# Shaping an antibody against a Coat F domain-containing protein

The target was a Coat F domain-containing protein from Bacillaceae, possibly just one domain of it.

Target sequence: MMALNNQMKELLDMATLTYLMAKRYEYVDPQKHMYYYQLHFQYVMQLEQQYMMMGGIGSPDQYNQYPIY

Starting antibody Fv, numbered sequentially along each chain: VH: QVQLQQSGPRLVRPSQTLSLTCAISGDSISIGGYFWSWIRQSPSRGLEWLGRTMYILKPINKYAVSVESRITVNPDTSRNQFTLQLNSVTPEDTALYYCARMPIPNVSLNKEEYWGQGTLVTVSS VL: QSALTQPASVSGSPGQSITISCTGTSSDNFNPNYIHWYQQHPDKAPKVLLYEATKRASGVSSRFSGSKSGNTASLTISGLQAEDQADYHCQSSAVGTPSVFGGGTKLTVL

A model of the two together, with the target as the first chain:
């Protein structure tokens, strides 16, 4: 299992939080739903970038595919 | 206007549990998107962050390492309040206790902070 | 460690600028973007001045500004006024880690 540094742990927490906020507003407030889902996606992209810099770089995913693990 | 109103005992004996309540008006703890925090202040240690709850469908809590074995923060969505329980208190837990609503970095839409009025709690025989 | 170090006291004369530092002890757990600054007058709750190191809270004078570099965030007060005499606290607050306050800085206006 890959060891998470503090930055990756924070990104994972932010991705989780923004996902839950997006679900909170799904079918309730479309603008807030979209806002939090876009934030969620931004955190997921940052997390993927950190994962690739730590050692996932040599994997078949070097073409910006999302982490599978 | 968001307001936080604190209540709880002002005197607690050593080894007992300190319990404080923070009642929220002008906002709802169940909507989410904010930290609901407990902070204390003493002349010897200054401001100390104790812990927080974040409610999004369920409570998500974080505690200061120095008290994590003794502290519980509980949201109560039906009463629109949150509580602090600090077990096994000693005279070193004597302090002015505050509750607060704090923004979550990059998440909260409103960046305003709101603090309760403070409760001075003395731990003494 | 997650402690934040502030000078115990600073002083300045009216009209001057002063700077209060807030330094983390470990580079891998210090993120200036999560630093907040508070002003506290006697017998009052802390009031947020800056959030996320550099952003002013609503209603806060532009005389209050923040900066960050490495492990240090700084609060600068320009055009110092008598009412600026207070305690100033920095706080690190992030979602995934426990928060912490600095030791506080007493500002004296001479």

All structures and binding effects described here were predicted by computer, and none was measured in a laboratory.

## Heavy-chain CDR-H2 and the light-chain loops

The first variant, heavy-chain p.Met54Phe, was predicted to bind far better than the start and became the current lead. In CDR-H2, Met54 had rested against target Leu17, whereas Phe54 reached both Leu17 and Met21. The broad, rigid ring probably covered this hydrophobic stretch of helix more fully. Surrounding contacts shifted too: heavy-chain Phe35 met target Leu17 as heavy-chain Ile56 and Val107 left it, and heavy-chain Lys62 gained a salt bridge to target Asp13.

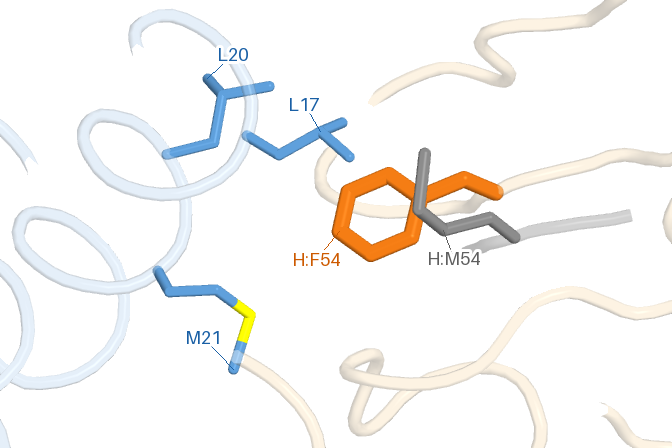
Heavy-chain p.Met54Phe, with the old side chain in gray, the new one in orange and target Leu17, Leu20 and Met21 in blue. The close-ups each come from a single predicted structure, whose polar contacts are dashed; the discussion ignores those that don't recur across predictions.

With light-chain p.Asp28Phe + p.Thr97Lys, the modelled interface deteriorated sharply. Both original residues had engaged target Asn6, Asp28 through a backbone hydrogen bond and Thr97 through packing. The variant could not be placed reliably on the target, so its contacts offered no explanation, and neither replacement could be singled out.

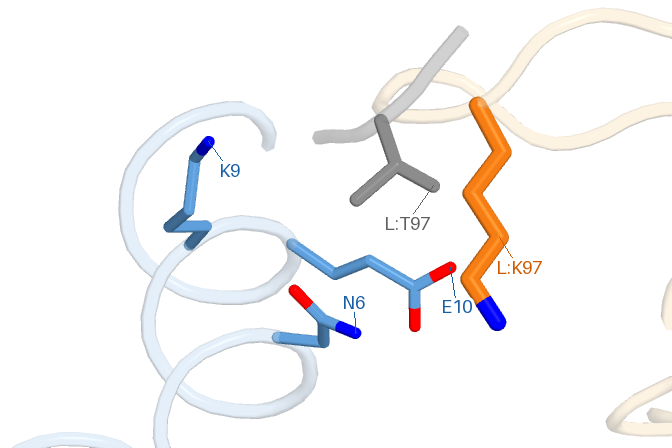
Light-chain p.Thr97Lys with target Asn6, Lys9 and Glu10.

## Around the target's tyrosines

Heavy-chain p.Asn106Gly + light-chain p.Ala94Gly was expected to be a much weaker binder than the current lead. In CDR-H3, Asn106 had made a backbone hydrogen bond with target Tyr35, lain against Leu39 and hydrogen-bonded to Tyr43. Glycine managed only a backbone bond to Tyr43, and heavy-chain Val107 lost its backbone bond to target Tyr36. Light-chain position 94 merely grazed target Glu10 before and after.

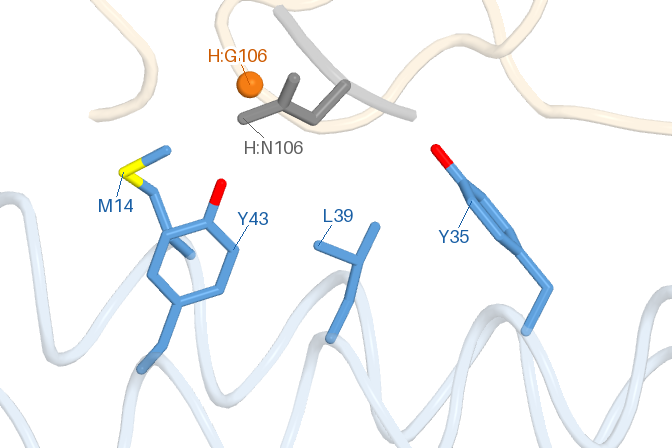
Heavy-chain p.Asn106Gly with target Met14, Tyr35, Leu39 and Tyr43.

Heavy-chain p.Lys58Arg was predicted to be harmless but no help, and was not kept. Lysine had only brushed target Tyr66, while arginine leaned on target Tyr69 and hydrogen-bonded to it. Any benefit may have been offset by the loss of the backbone bond between light-chain Asp28 and target Asn6.

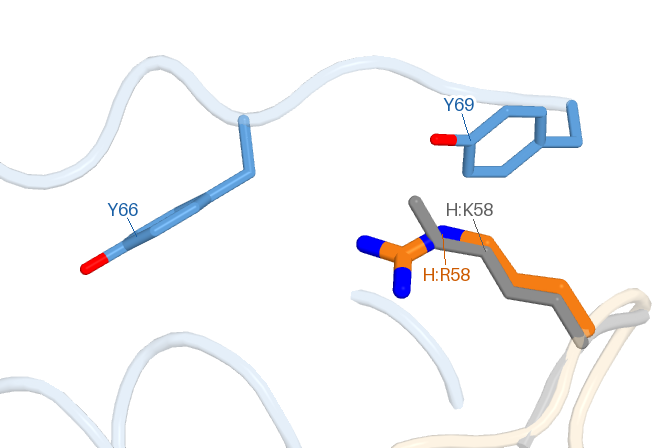
Heavy-chain p.Lys58Arg with target Tyr66 and Tyr69.

On its own, heavy-chain p.Asn106Gly was far inferior by the score. The contacts changed as they had in the paired variant, including the loss of the salt bridge to target Asp13, so this replacement sufficed for a large setback. Glycine has no side chain and allows more backbone motion, which probably both removed an anchor and loosened CDR-H3.

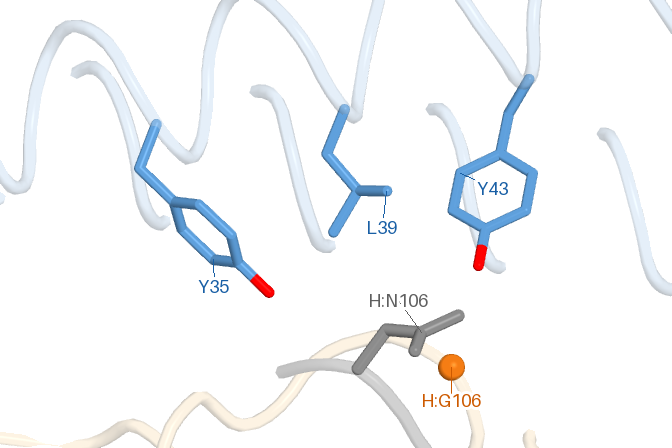
Heavy-chain p.Asn106Gly with target Tyr35, Leu39 and Tyr43.

## Along the target helix from Glu10 to Arg24

Light-chain p.Tyr34Lys was predicted to bind worse. The CDR-L1 tyrosine had packed against target Glu10, and lysine formed a salt bridge with that residue instead. Pairing charges means giving up bound water and restraining a flexible side chain, costs that may have made the ring the better partner.

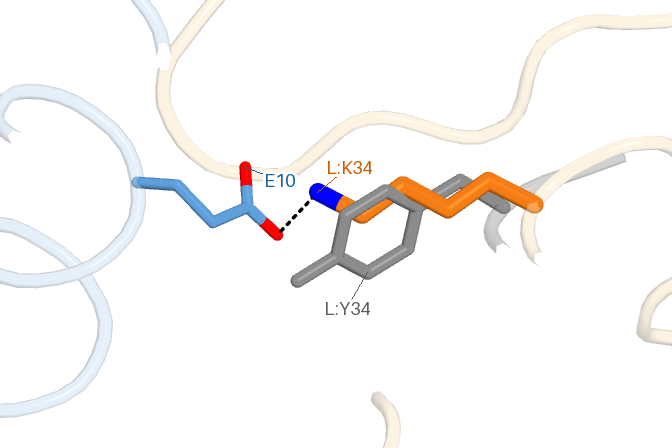
Light-chain p.Tyr34Lys with target Glu10.

Heavy-chain p.Gly32Val was predicted to be very harmful. This CDR-H1 glycine had scarcely reached target Met21, while valine pressed against Met21 and Arg24. Elsewhere, heavy-chain Asn106 lost contact with target Leu39. The added packing did not explain the result, though a branched side chain may have strained a backbone shape suited to glycine.

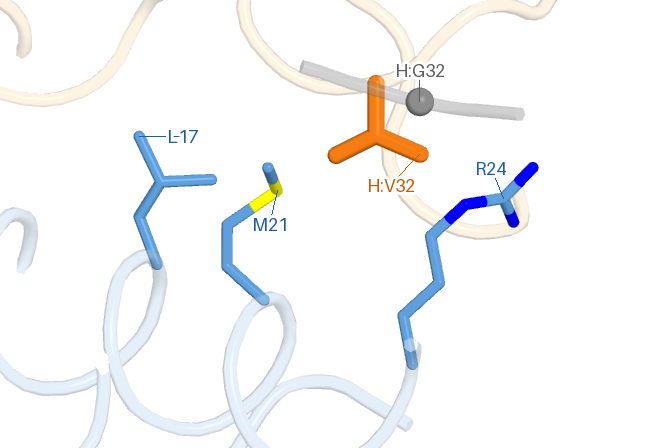
Heavy-chain p.Gly32Val with target Leu17, Met21 and Arg24.

Heavy-chain p.Ile60Leu + light-chain p.Ala94Pro was superior by the score, and both replacements entered the current lead. Ile60 had skimmed target Thr16, Leu17 and Leu20, whereas leucine settled against Leu20. Pro94, like alanine, hardly met target Glu10, but its CDR-L3 neighbor Val95 gained packing with target Asp13. Closer hydrophobic contact or a stiffer loop could have been responsible, and this pair alone could not tell them apart.

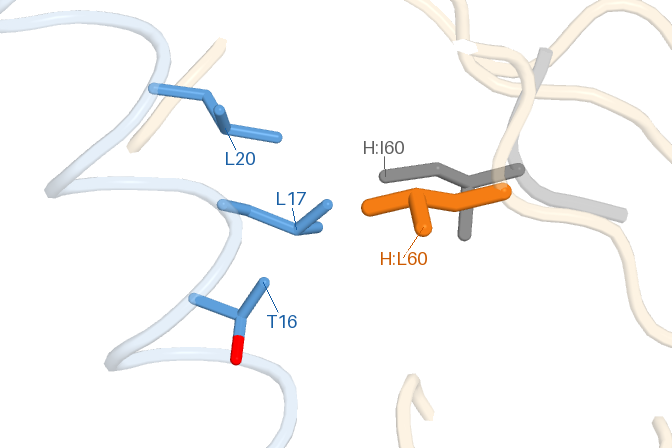
Heavy-chain p.Ile60Leu with target Thr16, Leu17 and Leu20.

## CDR-H3, CDR-L3 and the edge of CDR-H2

Heavy-chain p.Ile104Gln + light-chain p.Val95Ile was expected to be a weaker binder than the new lead. Ile104 had sat against target Leu17, while glutamine packed and hydrogen-bonded with target Tyr43. Ile95 kept valine's packing with target Glu10 and Met14, but traded Asp13 for Leu11 and lost the backbone bond to Glu10. The antibody as a whole sat differently, so these changes were not purely local effects.

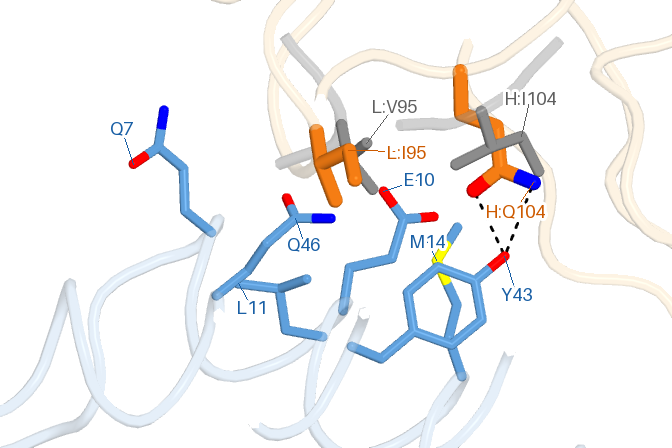
Light-chain p.Val95Ile + heavy-chain p.Ile104Gln, with the old binder laid onto the new pose beside target Glu10, Leu11, Met14 and Tyr43.

Light-chain p.Pro94Arg + p.Gly96Ala made the modelled interface deteriorate greatly. Arg94 had only glancing contact with target Asn6 and Glu10. Ala96 preserved glycine's backbone bond to target Glu10 and added packing with Lys9, Glu10 and Asp13. However, heavy-chain Lys62 lost its salt bridge and heavy-chain Ile104 left target Leu17. Proline and glycine both have unusual backbone preferences, so replacing them may have reshaped CDR-L3.

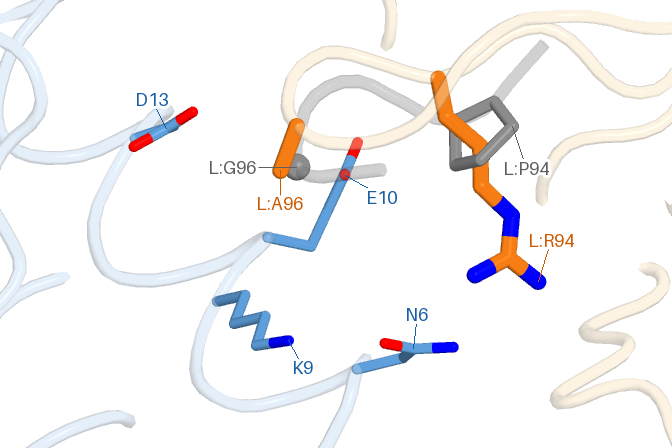
Light-chain p.Pro94Arg + p.Gly96Ala with target Asn6, Lys9, Glu10 and Asp13.

Tried on the updated lead, heavy-chain p.Lys58Arg was about level by the score, and lysine stayed. Here Lys58 had hydrogen-bonded to Tyr66 in a target loop, while arginine found no lasting partner. That bond apparently contributed little.

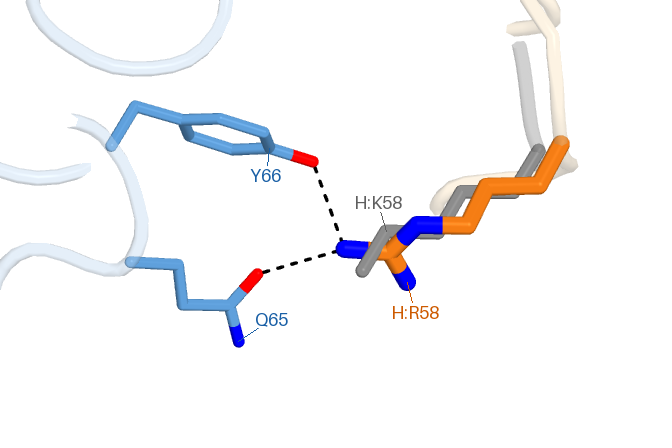
Heavy-chain p.Lys58Arg with target Gln65 and Tyr66.

Heavy-chain p.Ile31Val + p.Ile104Tyr was predicted to bind far worse. Position 31 remained at the fringe of target Arg24 and Tyr25. Tyr104 gave up isoleucine's contact with target Leu17 for packing with Met14 and a hydrogen bond to Glu10, and heavy-chain Val107 lost target Met21. The bulky ring may have displaced CDR-H3, although its effect was not isolated.

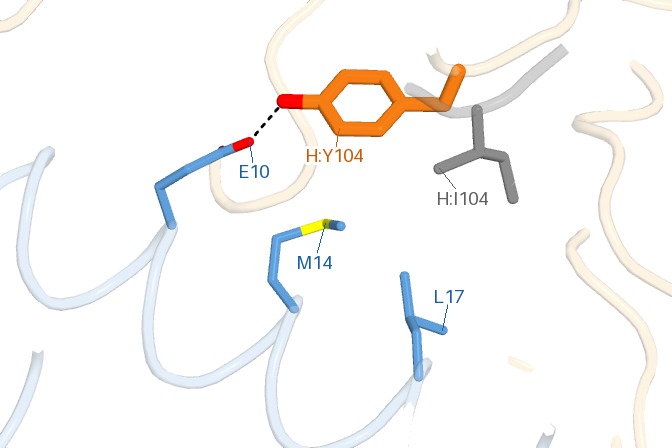
Heavy-chain p.Ile104Tyr with target Glu10, Met14 and Leu17.

The reversal heavy-chain p.Leu60Ile was predicted to be neutral, so the current lead retained leucine. Isoleucine contacted target Tyr69 in place of Leu20, and heavy-chain Asn106 regained target Leu39. Since undoing this replacement made little difference, light-chain Pro94 probably supplied most of the earlier pair's benefit.

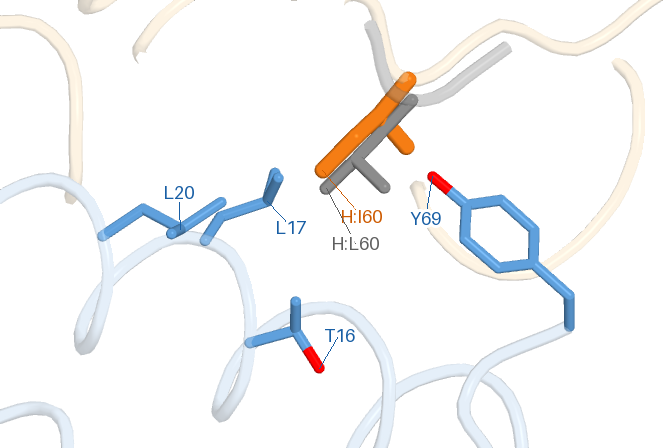
Heavy-chain p.Leu60Ile with target Thr16, Leu17, Leu20 and Tyr69.

Heavy-chain p.Leu109Val + light-chain p.Pro94Asp was greatly inferior by the score. Leu109 had lain against target Lys32, and Pro94 just within reach of target Glu10, but no dependable model of the new complex emerged. Aspartate might have loosened CDR-L3 or been repelled by that glutamate.

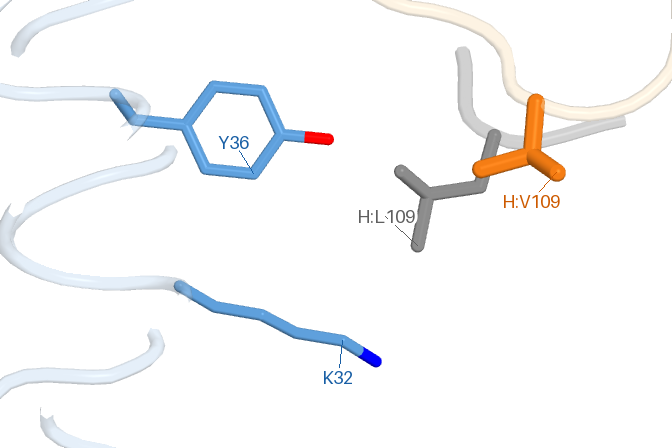
Heavy-chain p.Leu109Val with target Lys32 and Tyr36.

Heavy-chain p.Leu109Ser was expected to bind about as well as the current lead and was not carried forward. Serine lost the packing with target Lys32 and made no consistent contact of its own. This tolerance pointed toward light-chain Asp94 as the problem in the preceding variant, though valine at heavy-chain 109 was never tested alone.

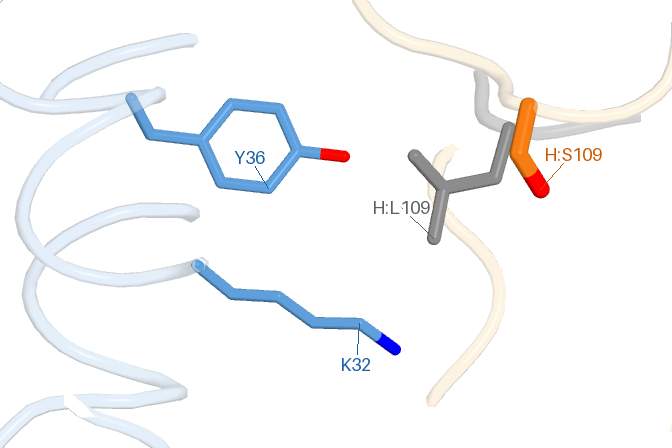
Heavy-chain p.Leu109Ser with target Lys32 and Tyr36.

## CDR-H1 and CDR-L3 at opposite ends of the helix

Heavy-chain p.Ile31Glu + light-chain p.Val95His was predicted to be strongly harmful. Glu31 turned a faint contact with target Arg24 into a salt bridge. His95 retained valine's contacts with target Glu10 and Met14 but lost Asp13. Either a poorly fitting histidine or the cost of partly burying glutamate could have outweighed the new charge pair.

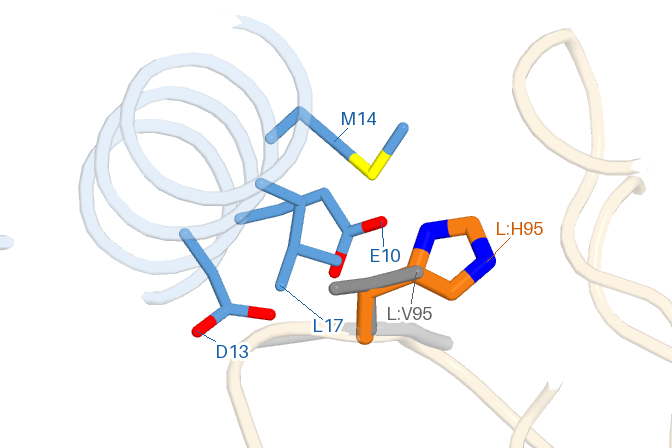
Light-chain p.Val95His with target Glu10, Asp13, Met14 and Leu17.

With heavy-chain p.Ser30Thr, the modelled interface improved, and the variant became the current lead. Like serine, threonine only grazed target Arg24. Nearby, however, heavy-chain Ile31 gained a backbone hydrogen bond to target Tyr25, and heavy-chain Leu57 packed against target Lys23 and Arg24. Heavy-chain Asn106 lost its backbone bond to target Tyr35. The benefit seemed indirect, perhaps because branched threonine steadied CDR-H1.

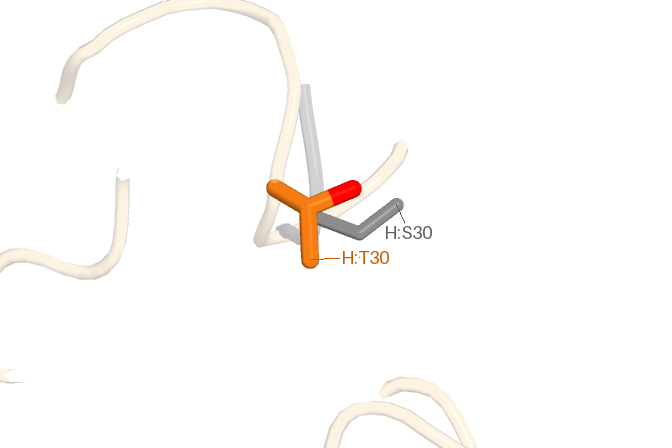
Heavy-chain p.Ser30Thr, with no target residue close enough to be drawn.

## The whole interface

The best design combined heavy-chain p.Ser30Thr + p.Met54Phe + p.Ile60Leu with light-chain p.Ala94Pro. It was predicted to bind far better than the start, and its interface was modelled with confidence.

Final design: VH: QVQLQQSGPRLVRPSQTLSLTCAISGDSITIGGYFWSWIRQSPSRGLEWLGRTFYILKPLNKYAVSVESRITVNPDTSRNQFTLQLNSVTPEDTALYYCARMPIPNVSLNKEEYWGQGTLVTVSS VL: QSALTQPASVSGSPGQSITISCTGTSSDNFNPNYIHWYQQHPDKAPKVLLYEATKRASGVSSRFSGSKSGNTASLTISGLQAEDQADYHCQSSPVGTPSVFGGGTKLTVL

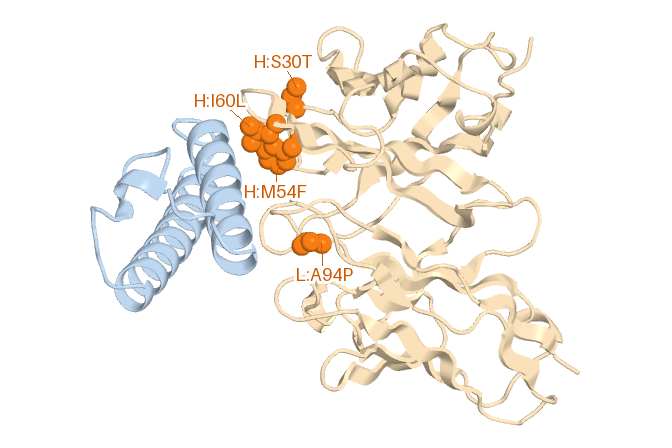
The final complex, with the target in pale blue, the binder in pale orange and side chains that differ from the start as orange spheres.

The predictions favored a hydrophobic cover over target Met14, Leu17, Leu20 and Met21, built from an aromatic ring at heavy-chain 54 alongside heavy-chain Phe35, Ile56, Leu57, Ile104 and Val107. Around it, heavy-chain Asn106 offered a polar side chain to target Tyr43, and heavy-chain Lys62 paired with target Asp13. Target Glu10 was best served by the ring of light-chain Tyr34 and backbone bonds from light-chain Val95 and Gly96.

They also favored residues likely to set loop shape: threonine at heavy-chain 30, glycine at heavy-chain 32 and proline at light-chain 94. Heavy-chain positions 58, 60 and 109 tolerated the single replacements tried.

The clearest things to avoid were stripping the side chain from heavy-chain Asn106, putting valine at heavy-chain 32 and exchanging light-chain Tyr34 for lysine. Replacements of heavy-chain Ile104 and light-chain Val95 also fared poorly, though only tested in pairs. On this target, a new salt bridge or extra packing did not by itself mean better predicted binding.